Mutations in a minibinder against a Streptomyces monooxygenase

An arginine, long and positively charged, stands out on the helical side of the site considered here, which also takes in aromatic rings, small polar groups and several strand residues. The target is an antibiotic biosynthesis monooxygenase from Streptomyces, and the binder is a helical protein of 70 residues. All structures and effects on binding come from computer modelling, and none is measured.

Target sequence: MSAEQPGPTTSGPATFVNSFTLHTTPEEFEEVFARTARFLEDRPGFLGYSLVRHVDEPDRYVNIARWADPAAFRAAVTDAGFVPHAQALRAISTSSANLYVERRTVTAETR

Starting binder: SDERAKLLFELIQEAATKYLFSNDPEERKKQLKKVIKYYKLFIKDPSADPEDKEEARKLVEALEEVQRQE

Predicted starting complex, target first:
């Protein structure tokens, strides 16, 4: 059993948010992103993602991904298979990424 | 030993995280070098599991190819 206690931001489900500005077409970006997503979908602790595009600016995207905890995310990104995917995305976009601990999630019923 | 391997993987995780979150190409090059360096140190650790070392060797080859392409 670990002797260390997790800090306030290291426990519970995590949300990864990565905001992209494209240097290529949306079509090429979505193809590259799908390959990256397929790699991450098989990593332990991956829960799901939504890739969204700005309603007015077709070169602006956000990936919103959920992981079982921050450690699961960090383990996935130290896998050798991920680095070429990160490089491929950086070759065609500029991005800003952050990792958050989930505090509250509400899903409304479809009406 | 187990303690040395544990420290190396913590350093790898830190460097990989910095690589992934950086928008500075020079910082990314620096952190990729660190990831490769630390995996190479793990490969040289005589107490490390041979199967884990073989996986790390394959990883280093892949990472060095990424480094050449950047």
């Amino acid at each position: 059993m670990s002797a260390e206690q997790p800090g306030p931001t290291t426990s519970g489900p995590a949300t990864f948010v990565n905001s992209f500005t494209l240097h290529t077409t949306p079509e090429e970006f979505e193809e590259v992103f799908a390959r990256t997503a397929r790699f991450l979908e098989d990593r332990p602790g991956f829960l799901g993602y939504s890739l969204v595009r700005h309603v007015d600016e077709p070169d602006r995207y956000v990936n919103i991904a959920r992981w079982a905890d921050p450690a699961a995310f960090r383990a996935a990104v130290t896998d050798a298979g991920f680095v070429p995917h990160a490089q491929a995305l950086r070759a065609i976009s500029t991005s800003s990424a952050n990792l958050y601990v989930e505090r509250r999630t509400v899903t409304a019923e479809t009406r | 030993s187990d303690e040395r391997a544990k420290l190396l993987f913590e350093l790898i995780q830190e460097a990989a995280t910095k690589y992934l979150f950086s928008n500075d190409p020079e910082e990314r090059k620096k952190q990729l070098k660190k990831v490769i360096k630390y995996y190479k140190l793990f490969i040289k650790d005589p107490s490390a599991d041979p199967e884990d070392k073989e996986e790390a060797r394959k990883l280093v080859e892949a990472l060095e190819e990424v480094q050449r392409q950047e």

The starting binder has no reliably predicted placement on the target. Each mutant is made from the working design, meaning the best so far, and is compared with it. All mutations are in the binder.

1. N23D puts a negative charge in the loop after the binder's first helix. With the starting placement uncertain, N23 has no known partner. With this mutation, interaction with the target is predicted to be favoured, and the mutant becomes the working design. The binder now takes a defined position, yet D23 makes no consistent contact in it. Added attraction to the target's R90 is conceivable, but the contacts do not explain the gain.

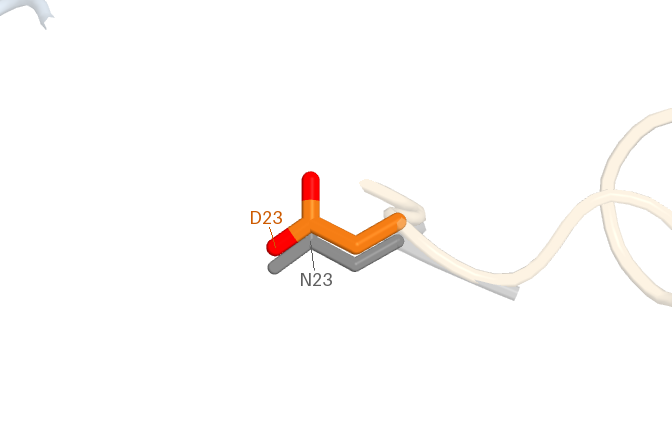
N23D, with the old binder overlaid on the new pose and no target residue near enough to draw; close-ups show the old side chain in gray, the new in orange and target residues in blue. These views use one predicted model apiece and draw its polar contacts as dashes; the text counts only contacts that most of the models share.

2. T17I replaces a first-helix threonine that rests against the target's T78. Affinity is expected to decrease, so T17 stays. The mutant cannot be placed with confidence. Isoleucine keeps threonine's branched shape but is larger and has no hydroxyl, so either crowding or lost polarity could be responsible.

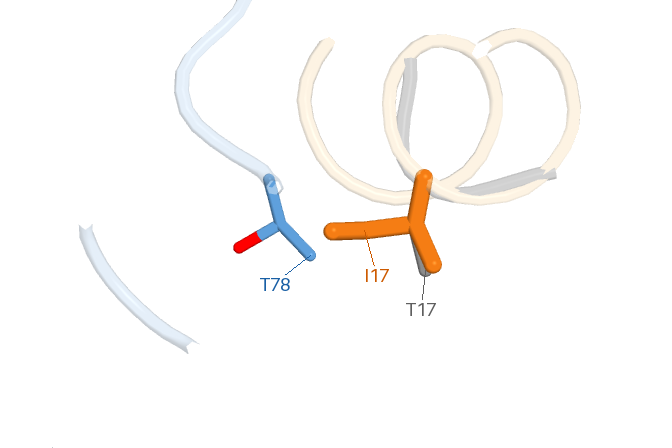
T17I overlaid on the earlier design's pose, beside target T78.

3. T17Y puts an aromatic ring at the same contact with target T78. In the prediction this mutant performs worse than the working design and is set aside. Its position on the target is again unresolved. Tyrosine has a hydroxyl but holds it much farther from the backbone, and the ring may need more room than the spot offers.

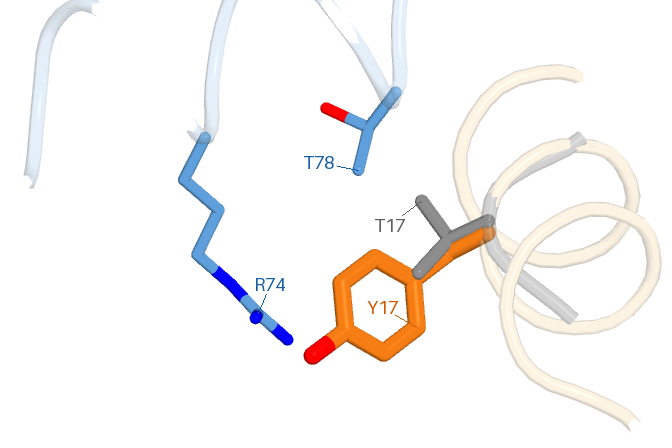
T17Y overlaid on the earlier design's pose, with target R74 and T78.

4. V66A shortens a side chain on the binder's third helix that lies against target P84 and Q87. Predicted binding is far weaker than for the working design, and valine is kept. No dependable binding arrangement remains. Alanine suits a helix well, so the likelier cause is the loss of valine's methyl groups, which cover the proline ring and the side of the glutamine.

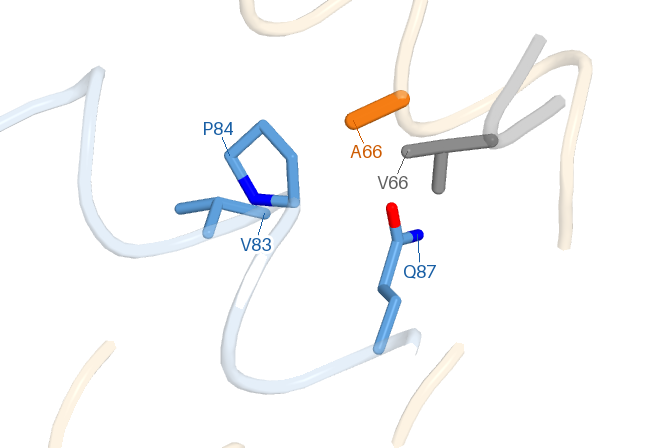
V66A with target V83, P84 and Q87.

5. E70R reverses the side-chain charge of the binder's last residue, which touches target Q87 and forms a salt bridge with target R90. Interaction is predicted to be disfavoured, and the mutation is dropped. The model finds no settled position for the binder. Arginine cannot replace the salt bridge and would probably repel R90.

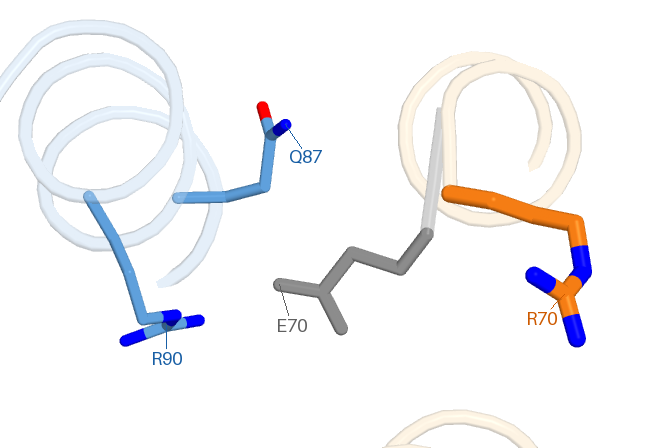
E70R overlaid on the earlier design's pose, with target Q87 and R90.

6. E70D keeps the acid that pairs with target R90 but shortens it by one methylene. Affinity will probably decrease, according to the model, so E70 stays. The placement becomes uncertain. Charge alone appears insufficient: glutamate's length may be what lets it lie along target Q87 and still reach the arginine.

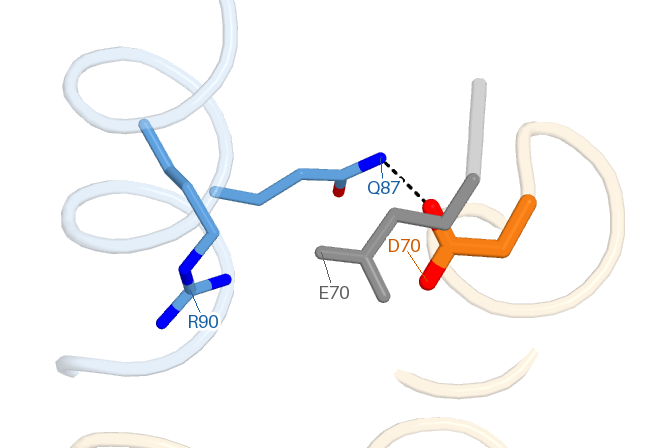
E70D with target Q87 and R90.

7. E70S puts a small, neutral hydroxyl side chain in place of the glutamate that meets target Q87 and R90. This mutant is modelled as performing worse than the working design and is not kept. It has no trustworthy pose. Serine gives up both charge and reach, so a loss does not require the repulsion that arginine would bring.

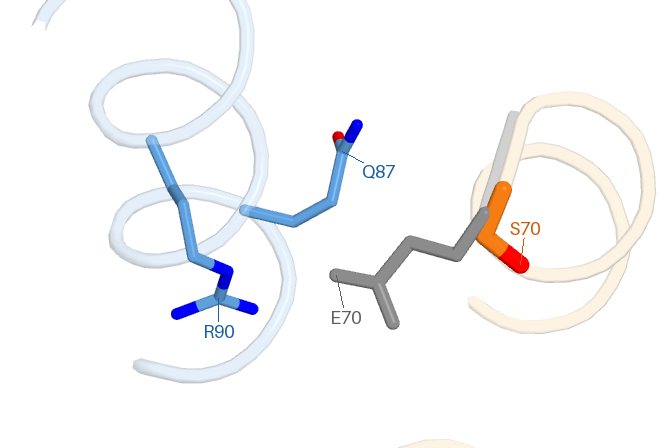
E70S overlaid on the earlier design's pose, with target Q87 and R90.

8. E70H offers target Q87 and R90 a polar ring in place of the same glutamate. Binding is computed to be weaker, leaving the working design unchanged. Where the mutant would sit is unclear. Histidine can accept a hydrogen bond but brings no negative charge. Together, these substitutions suggest that the position needs both an acid and the length to deliver it.

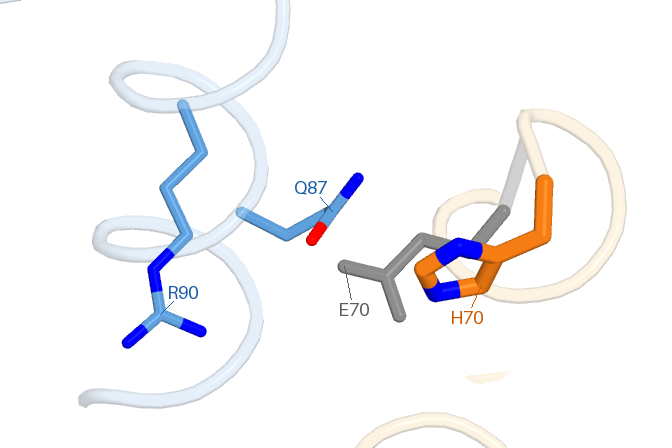
E70H with target Q87 and R90.

9. Y19M changes a first-helix tyrosine that leans on target V83 and hydrogen bonds to target R90. Interaction is predicted to be strongly disfavoured, and Y19 is retained. The binder loses its defined placement. Methionine is hydrophobic but flexible, and is a poor hydrogen-bond partner. Since ring and hydroxyl go together, the mutant cannot tell us which matters more.

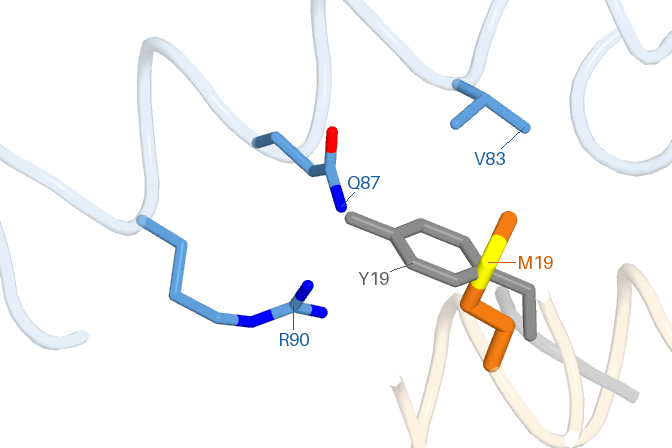
Y19M with target V83, Q87 and R90.

10. R28E reverses a charge on the binder's second helix, where R28 lies against target R90, positive next to positive. Affinity is expected to fall sharply, so R28 stays. No convincing pose emerges, although simple charge matching would recommend this swap. Arginines can stack their flat ends despite their like charge, and R28 may also offset the binder's nearby acids, including D23 and E70. Both explanations are inferences, but a like-charge contact is not automatically a defect.

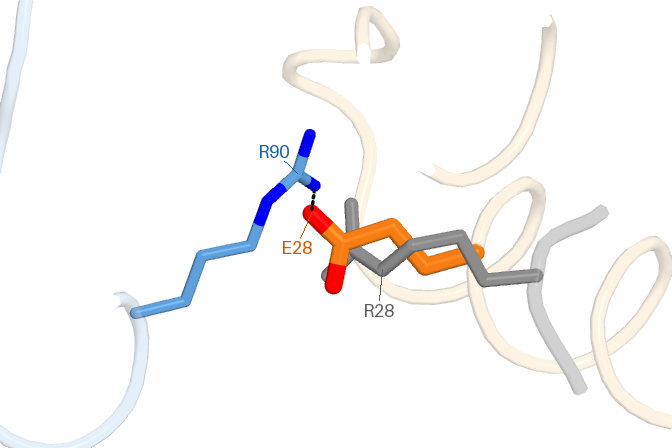
R28E with target R90.

11. T17H returns to the binder threonine touching target T78, this time with a polar ring. The mutant is predicted to perform worse than the working design and is discarded. Its placement is unreliable. Aliphatic, aromatic and polar replacements have all lost ground here, and all are larger than threonine, which makes limited space the simplest explanation.

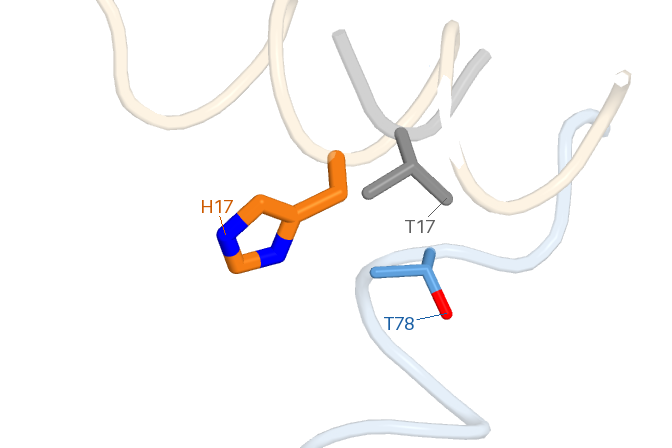
T17H with target T78.

12. V60I adds a methylene to a third-helix residue with no lasting target contact. Predicted binding is about equivalent, and the working design keeps V60. Isoleucine makes no regular contact either. A conservative change away from the interface probably gives the target little to respond to.

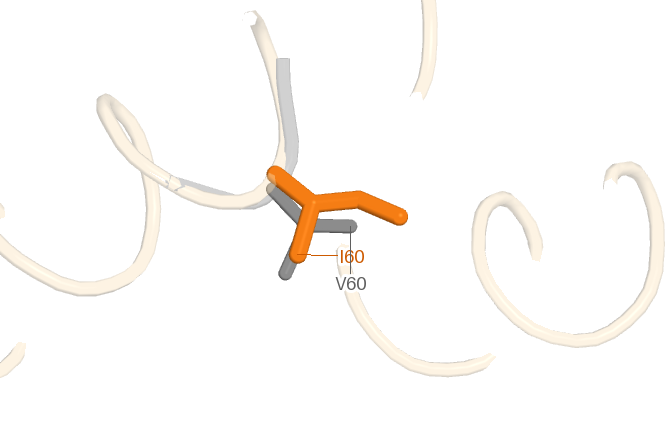
V60I, with no target residue near enough to draw.

13. Q13R lengthens a first-helix side chain that hydrogen bonds to target T78, and gives it a positive charge. Interaction is predicted to be strongly favoured, and this mutant becomes the working design, carrying N23D+Q13R. R13 keeps a hydrogen bond to T78, also lies against that residue, and hydrogen bonds to the backbone of target A75. Arginine's long stem and multiple donors seem well suited to this shallow stretch of small residues, where backbone oxygen is within reach.

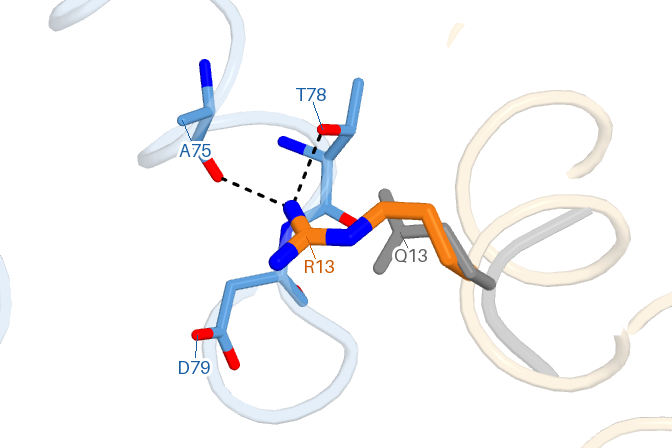
Q13R with target A75, T78 and D79.

14. V66A is tried again, now with R13 present, trimming the valine that meets target P84 and Q87. The model expects a large decrease in affinity, and V66 stays. Once more the binder cannot be positioned reliably. R13 apparently cannot make up for packing lost at the other end of the site.

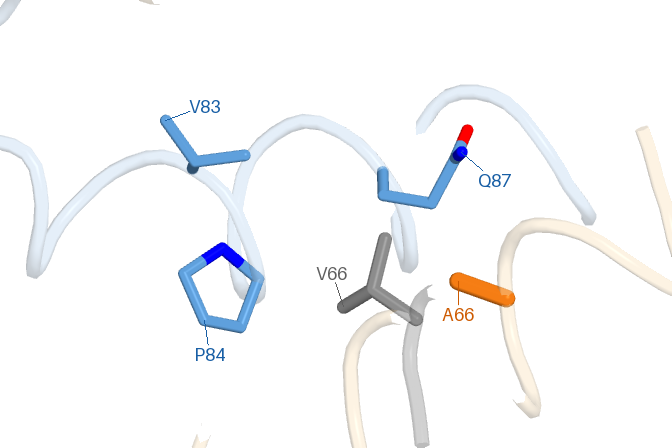
V66A in the R13-containing binder, with target V83, P84 and Q87.

15. A16G removes the first-helix methyl group that touches target A80. The mutant performs far worse than the working design in the prediction, so alanine is kept. Its pose is undetermined. Glycine both removes a close contact and tends to destabilize a helix, and either effect could unsettle the neighbouring binder residues R13 and T17.

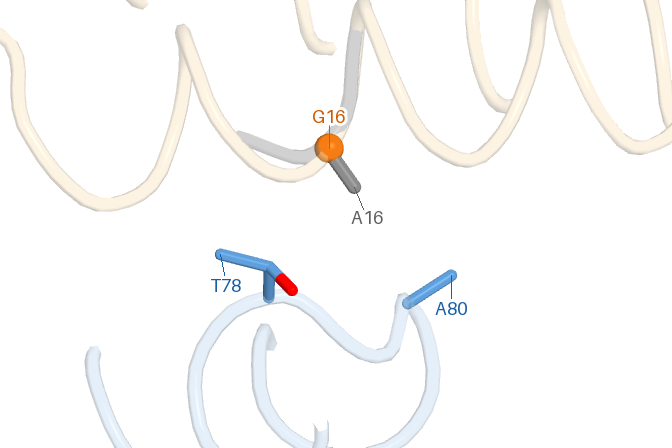
A16G overlaid on the earlier design's pose, with target T78 and A80.

16. A48G removes a methyl group in the loop between the binder's second and third helices, where A48 has no consistent target contact. Predicted binding is much stronger, and the mutation joins the working design. G48 makes no steady contact itself, but the binder shifts on the target. Binder R13 now rests on target A75, binder T17 on target V77, and binder F21 on target F16. R13 gives up its hydrogen bonds to A75 and T78, and binder A16 leaves target A80. Glycine permits backbone angles that alanine resists, so it may let the helices settle into better nonpolar packing, though the contacts do not establish that link.

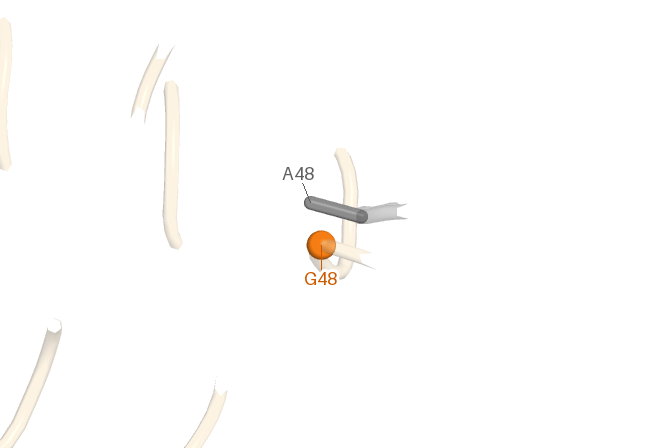
A48G, with the old binder overlaid on the new pose and no target residue near enough to draw.

17. R13F substitutes an aromatic ring for the binder arginine now lying against target A75 and T78. Interaction is predicted to be strongly disfavoured, and R13 stays. The mutant has no well-defined pose. Although R13 now contributes through packing, a hydrophobic ring does not replace it. Glutamine also supported a pose here, which suggests that the spot suits a flexible side chain with a polar tip.

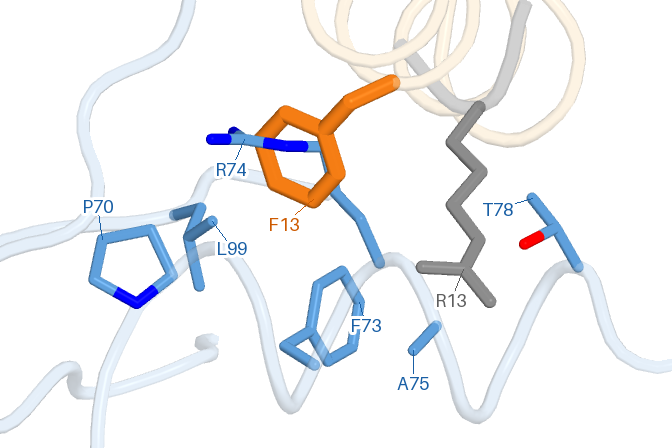
R13F overlaid on the earlier design's pose, with target P70, F73, R74, A75, T78 and L99.

The best design overall is mutant 16, carrying Q13R+N23D+A48G. It is predicted to bind far better than the starting binder, with a confidently modelled interface.

Final binder: SDERAKLLFELIREAATKYLFSDDPEERKKQLKKVIKYYKLFIKDPSGDPEDKEEARKLVEALEEVQRQE

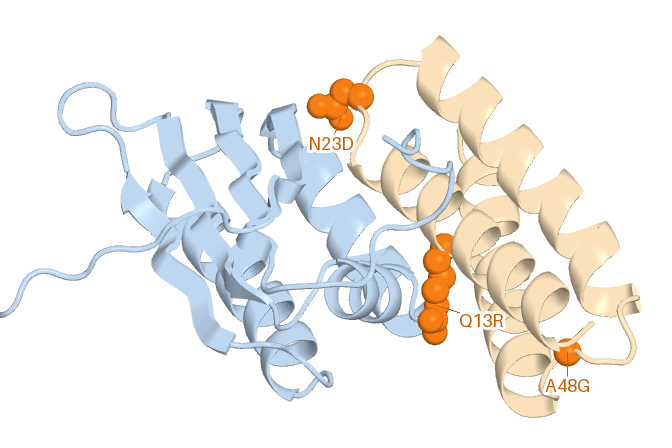
The final complex, with the target in pale blue, the binder in pale orange and the side chains that differ from the start as orange spheres.

The predictions favour a binder that combines nonpolar packing with well-placed charges around target R90. In the final model, binder F21 sits among target F16, F73, V77, F82 and A97. Binder L20, A62 and L63 cover target V83, and binder L59 meets target T78. These positions appear to call for an aromatic ring and aliphatic side chains respectively, although none is tested by mutation. Binder V66, against target Q87, is tested, and alanine is too little there.

At target R90, the predictions favour a full-length glutamate at binder position 70, aspartate at 23 and arginine at 28. Both acids form salt bridges with R90 in the final model, where D23 also hydrogen bonds to the backbone of target S95. Along target A75, V77 and T78, they favour a long, flexible arginine at binder position 13 and a compact threonine at 17. Away from the interface, they favour glycine at loop position 48.

The changes they disfavour are larger residues at binder position 17, phenylalanine at 13, a shortened or missing acid at 70, and charge reversal at 28. Glycine at helical position 16 and methionine at 19 are also best avoided, with the caveat that both were tested before the pose shifted.